The target is the pilus retraction motor protein PilT from Pseudomonadota.

Target sequence: MRILLDSHLLVWISEESPRLPKIVERLLEDGEHRFFFSAASLWELAIKSALGKSDYHVDVMQLYSELLDNEYEELPLSSRHAFALAGLPPIHKDPFDRMLIAQSISEGMLLLTSDETIARYNGTIKLAR

Starting binder sequence: NELTPAQREFQVDLPIAEMLLEKFIEWQREEMLEEVAEEGSEEEKEEIREDFEEQMRGARQGLEELAEALAARVQ

In silico complex, binder last:
Amino acid sequence: MRILLDSHLLVWISEESPRLPKIVERLLEDGEHRFFFSAASLWELAIKSALGKSDYHVDVMQLYSELLDNEYEELPLSSRHAFALAGLPPIHKDPFDRMLIAQSISEGMLLLTSDETIARYNGTIKLAR
Amino acid sequence: NELTPAQREFQVDLPIAEMLLEKFIEWQREEMLEEVAEEGSEEEKEEIREDFEEQMRGARQGLEELAEALAARVQ
């Protein structure tokens, strides 16, 4: 399967965080899947890392290099994804998360997320607990 | 002189990233205004507005810094 990882999962994978759900660890070890990260997540992390009250403290270029070195595949942003974004119901307000949902639908990828609000969308979305 | 695939992707990515940033700022402004509306003190309202402006300046800087780093990579 082609699996799109949300931004929090990318950070937890990079940090080897105990917050990374075990189901995600098992999927990564399975060897049956291709894992993708969105360019939108890189922009999200860069933007949110610069906020004074942000929980994100991430070196985005280092994360980017590490993901590519560990055979994660990049999903670029495209105008097709931007058009799909406009059609989403207003369930989630965070535009970066909404873009991930739009991309997963447009590309036919399984969106793997730790966010329950994202999982409320109809689509190929899996809540990782 | 010809654009590499990475340079073409960056040219598309940046305008979309800028659009996402503006939507993020709109969302944060709505939340800030809601907080201001609940506050009775003019001094506290002004502090909330100033904090918002400072955070959004940081958000814009974050986009600009990544854009510069990515631009340097594709050259």

All structures and binding outcomes described here are computed, and none is measured experimentally.

## Variant 1: E9P/M56I

In the binder's first helix, E9 rests against target P76, while M56 in the second helix grazes target L51. E9P/M56I is a much poorer predicted binder than the starting design. Neither new residue keeps a stable contact, and binder D13 loses its backbone hydrogen bond to target L77. Proline may distort the first helix, although M56I could also contribute.

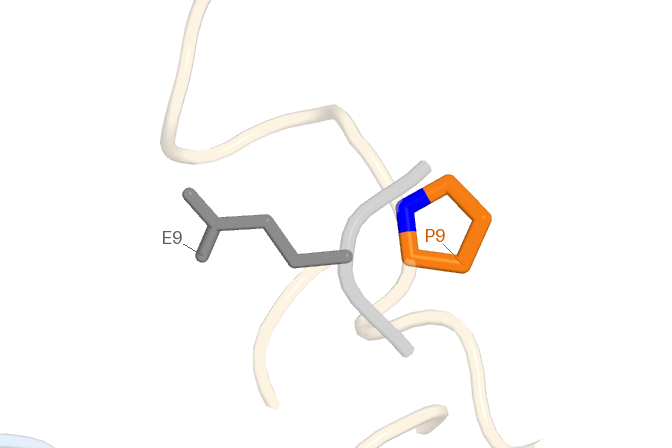
E9P, with the old binder laid onto the new pose and no target residue near enough to draw; close-ups show old side chains in gray, new ones in orange and target residues in blue. These views use one predicted model apiece and draw its polar contacts as dashes; the text follows the consensus of the predictions, so the two can differ.

## Variant 2: A17L/G62M

Binder A17, in the first helix, sits against target W43, and G62, in the second, lightly touches target A46, I47 and A50. The variant is predicted to bind far worse. L17 reaches target W43 and L77, and M62 meets target A50, but binder L14 and M19 lose target W43 and L85, respectively. Extra bulk where the helices approach the target closely may disturb the neighboring fit.

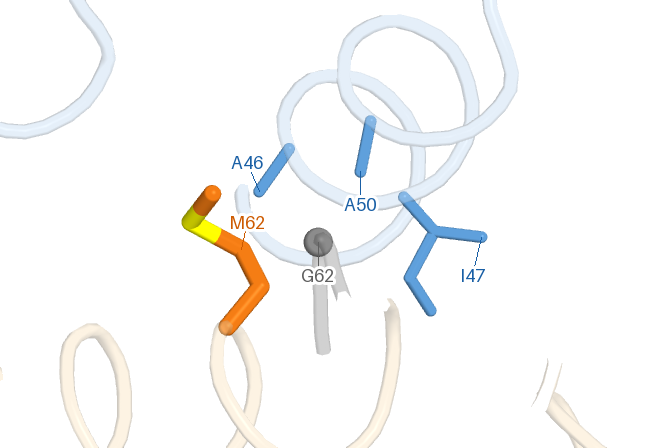
G62M with target A46, I47 and A50.

## Variant 3: F10G/A17I

Binder F10 and A17 both contact target W43. Replacing them together is predicted to be very damaging. G10 keeps only a faint contact with the tryptophan, and I17 touches both it and target L77. Binder M19 loses target L85, and binder F24 loses target I47. Crowding at position 17 is a plausible cause, and glycine may also weaken the helix.

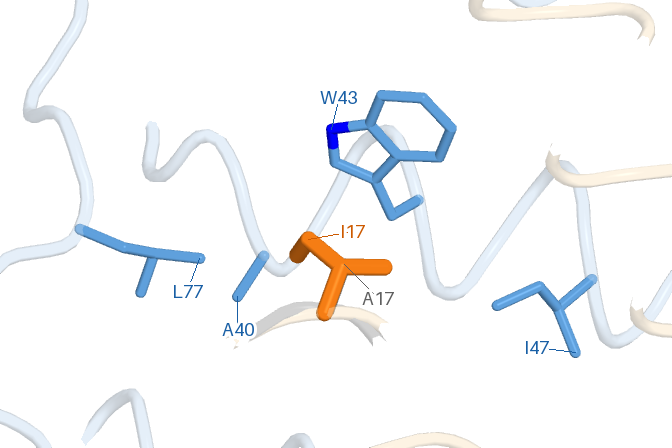
A17I with target A40, W43, I47 and L77.

## Variant 4: K23R/A67G

Binder K23, in the first helix, lies against target L85 and P95, and A67, in the second, against W43. K23R/A67G is a far poorer predicted binder. R23 keeps both of the lysine's partners, whereas G67 hardly reaches the tryptophan. Losing the alanine methyl group, which provides both packing and helix stability, is the likelier explanation, but neither mutation is tested alone.

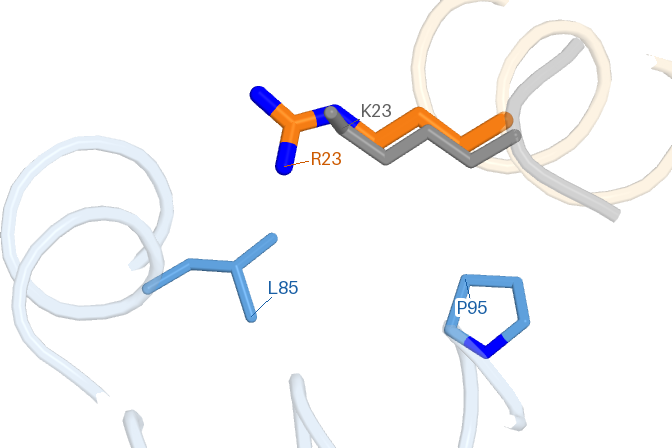
K23R with target L85 and P95.

## Variant 5: L21G/R73K

Binder L21 contacts target I47, and R73, near the end of the second helix, contacts target Y64. This pair is predicted to be highly harmful. G21 only brushes target I47 and F96, and K73 switches to target M61. Removing the leucine probably leaves a gap in the hydrophobic interface, a more drastic change than exchanging one basic residue for another.

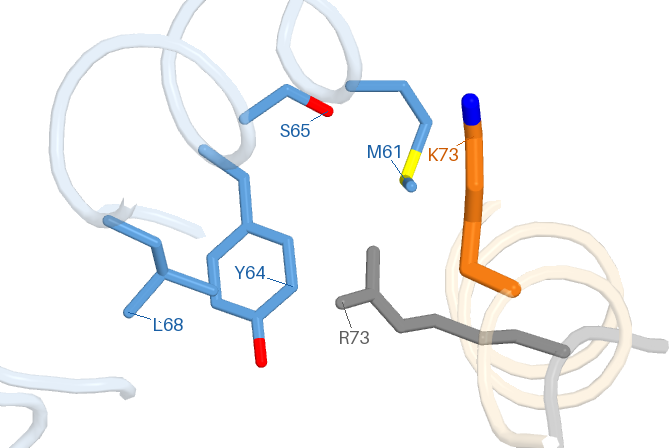
R73K with target M61, Y64, S65 and L68.

## Variant 6: A17S/L20F

Binder A17 touches target W43, and a turn further along, L20 fits against target P95, F96 and M99. With A17S/L20F, the binder is predicted to bind much worse. Its placement on the target is too uncertain to assign contacts. A rigid ring may not fit the leucine's site, or a hydroxyl may be poorly accommodated beside the tryptophan.

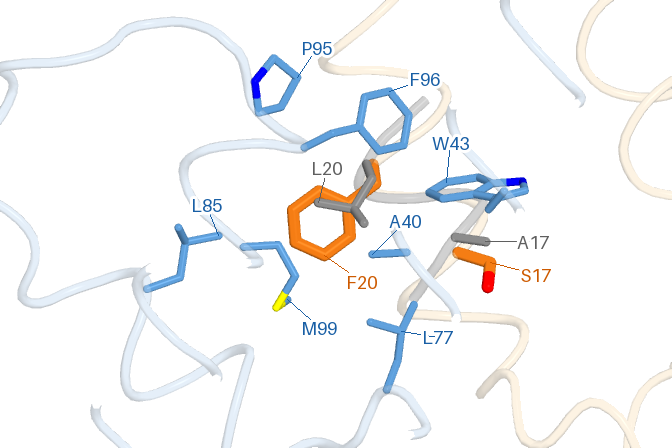
L20F and A17S with target A40, W43, L77, L85, P95, F96 and M99.

## Variant 7: L14K/E53R

Binder L14 leans on target W43, while E53, in the second helix, has no lasting target partner. The mutations are predicted to be strongly damaging. Neither K14 nor R53 holds a contact, binder M19 and K23 lose target L85, and binder F24 trades target I47 for P95. A charged lysine is probably a poor substitute for leucine against the aromatic ring.

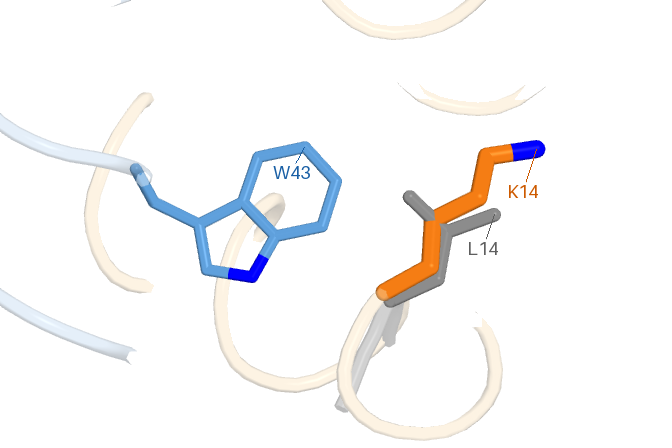
L14K with target W43.

## Variant 8: A59F/G62Y

In the binder's second helix, A59 skims target I47 and L51, and G62 skims target A46, I47 and A50. Predicted binding is far worse for A59F/G62Y. F59 engages target I47, A50 and L51, and Y62 meets A50. Further along, however, binder L66 loses target V60 and M61, and binder L70 loses target W43. The two rings may wedge this helix away from its established contacts.

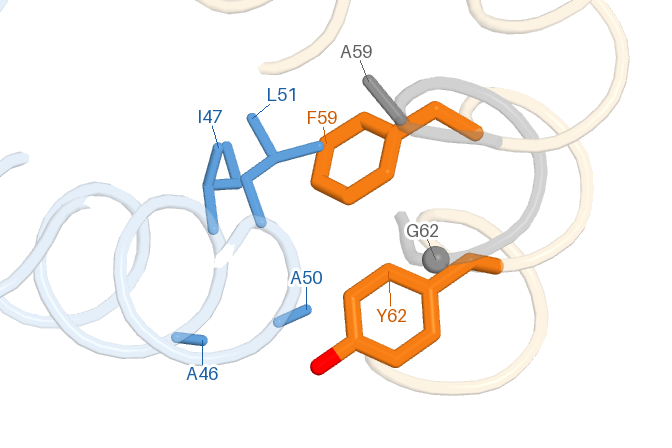
A59F and G62Y with target A46, I47, A50 and L51, the old binder laid onto the new pose.

## Variant 9: I16R/F24M

Binder I16 covers target L77 and S78, and F24 contacts target I47, L51 and F96. The variant is a much poorer predicted binder. No reliable binding geometry emerges, so the cause is uncertain. Placing a charge against a leucine and removing an aromatic ring from a nonpolar cluster could each weaken the first helix's hold.

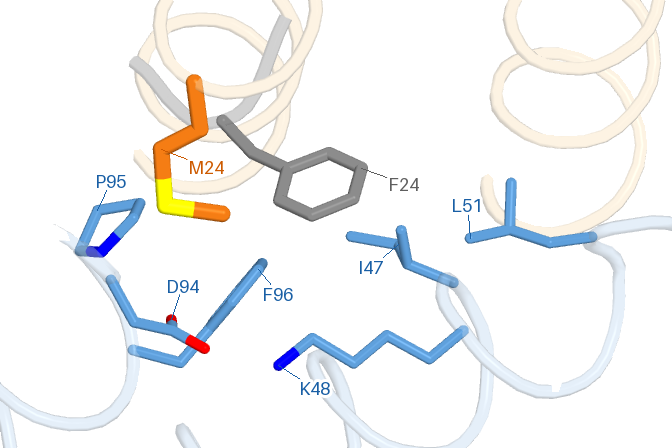
F24M with target I47, K48, L51, D94, P95 and F96, the variant laid onto the earlier design's pose.

## Variant 10: Q55R/L63F

In the binder's second helix, Q55 lightly touches target L51 and K53, and L63 rests on target W43 and I47. Q55R/L63F is predicted to bind better and replaces the starting design as the running best. F63 keeps both of the leucine's partners, R55 only grazes target L51, and binder M19 loses its close contact with target L85. The phenyl ring may cover the tryptophan and isoleucine more fully, though a contribution from R55 cannot be excluded.

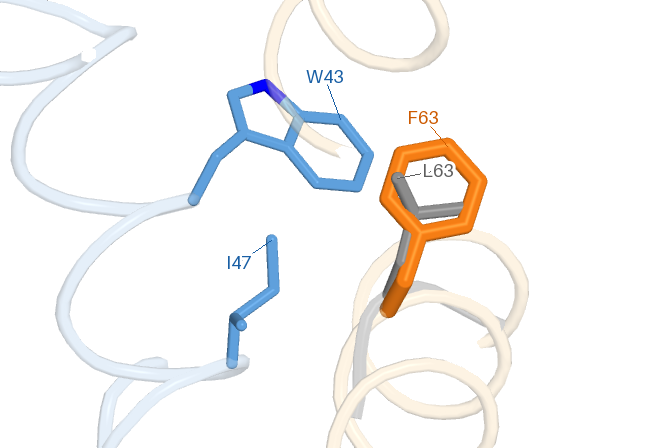
L63F with target W43 and I47.

## Variant 11: F10N/R73L

In the running best, binder F10 has only marginal contact with target W43, and R73 lies against target Y64. F10N/R73L is predicted to be harmless but no improvement, and it is not carried forward. N10 has no persistent partner, L73 moves to target M61, and binder F24 gains target K48. Both mutated positions appear peripheral in this design, unless their effects cancel.

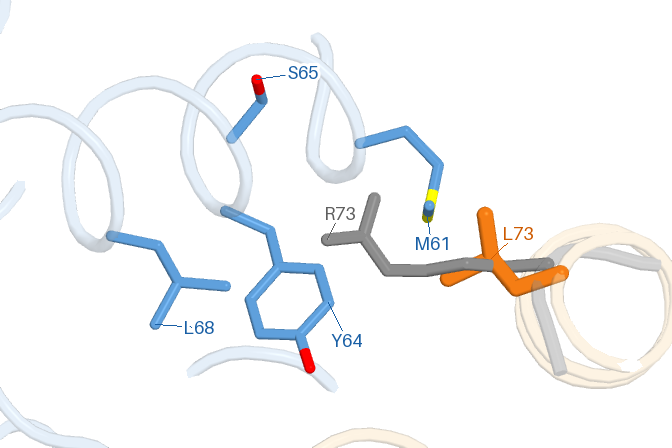
R73L with target M61, Y64, S65 and L68.

## Variant 12: E9R/R55I

Binder E9 touches target P76 and sits near the like-charged target E74, while R55 brushes target L51. The variant is predicted to bind far worse than the running best. R9 keeps the proline contact and forms a salt bridge with target E74, but I55 has no stable partner. Binder F24 shifts from target I47 to K48, K53 and P95, and binder W27 and L66 lose target P95 and L42, respectively. The salt bridge apparently cannot offset this rearranged packing, which either mutation might cause.

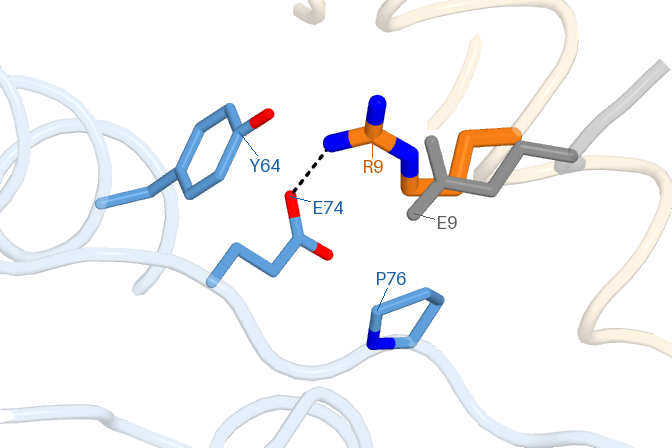
E9R with target Y64, E74 and P76.

## Variant 13: D13Y/I16A

Binder D13 lies near target E74, contacts target L77 and hydrogen-bonds to its backbone, and I16 covers target L77 and S78. The pair is predicted to be harmful, though less so than the preceding variant. Y13 rests on target P76 without the hydrogen bond, A16 keeps only L77, and binder L20 gains target A40. The lost bond and reduced packing probably outweigh any relief of charge repulsion.

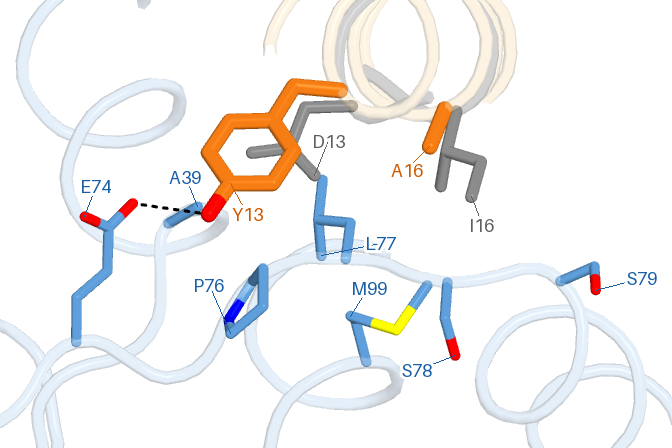
D13Y and I16A with target A39, E74, P76, L77, S78, S79 and M99.

## Variant 14: A17W/A67D

Binder A17 and A67 meet target W43 from different helices. Mutating both gives a far poorer predicted binder. The complex cannot be modelled with confidence. A tryptophan may be too large for position 17, and an aspartate at 67 would put a charge against a largely nonpolar ring, so either could be responsible.

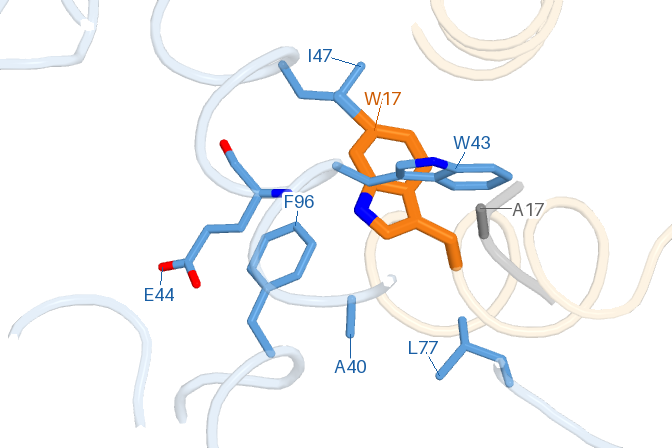
A17W with target A40, W43, E44, I47, L77 and F96.

## Variant 15: A17G/A59G

Binder A17 sits against target W43, and A59 skims target I47, A50 and L51. A17G/A59G is predicted to be advantageous and becomes the running best. G17 only lightly touches target W43 and L77, and G59 keeps the alanine's faint contacts. Meanwhile, binder L20 gains target A40, and binder R55 settles against target L51. Although glycine usually destabilizes helices, removing these methyl groups may let the binder sit closer. This fits the poor predictions for every variant with a larger residue at either position, but the two glycines' contributions are not separated.

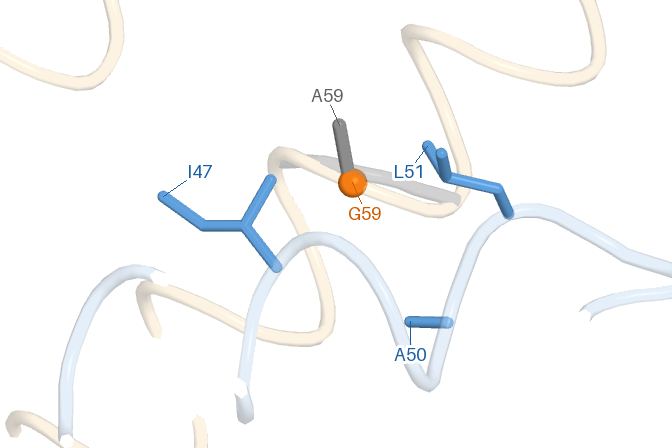
A59G with target I47, A50 and L51.

## Variant 16: L14T/M19L

Binder L14 contacts target W43, and M19 loosely touches target A82, L85 and M99. This variant is predicted to bind worse than the running best. T14 still meets the tryptophan, L19 only grazes target A82, and binder D13 adds packing against target L77. The shorter side chains may cover less nonpolar surface, and threonine is less suited to a helix than leucine.

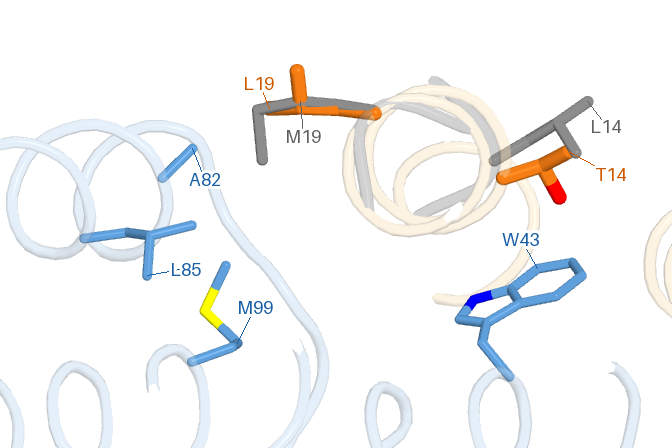
L14T and M19L with target W43, A82, L85 and M99.

## Final design

The best design is variant 15, which carries A17G/Q55R/A59G/L63F. It is a better predicted binder than the starting design, and its interface is modelled with confidence.

Final binder sequence: NELTPAQREFQVDLPIGEMLLEKFIEWQREEMLEEVAEEGSEEEKEEIREDFEERMRGGRQGFEELAEALAARVQ

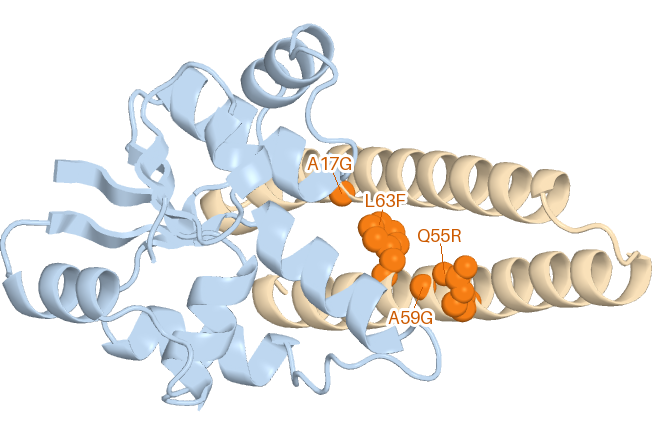
The final complex, with the target in pale blue, the binder in pale orange and side chains that differ from the start as orange spheres.

## What the target wants

The predictions favor two helices lying close against a mostly hydrophobic surface centered on target W43 and I47. Binder L14, F63, L66, A67 and L70 surround W43, while L21, F24 and F63 cover I47. Binder L20 fits against target A40, P95, F96 and M99, with K23 and W27 extending the contact around P95. Toward the edges, binder I16 and the D13 hydrogen bond hold the target's L77 loop, and L66, A69 and L70 cover target M61.

The favored side chains are large and aliphatic at binder positions 14, 16, 20 and 21, and aromatic at 24 and 63. Position 13 favors a hydrogen-bonding aspartate, 67 an alanine, and 17, 59 and 62 glycine. Arginine at 55 accompanies a predicted gain, and positions 10 and 73 appear more permissive. Because every variant changes two residues, these preferences are inferences.

The predictions argue against bulk where the helices approach the target most closely, charges facing its nonpolar patches, trimming the main hydrophobic side chains, and proline within a helix. They also disfavor adding a contact, even a salt bridge, at the expense of existing packing.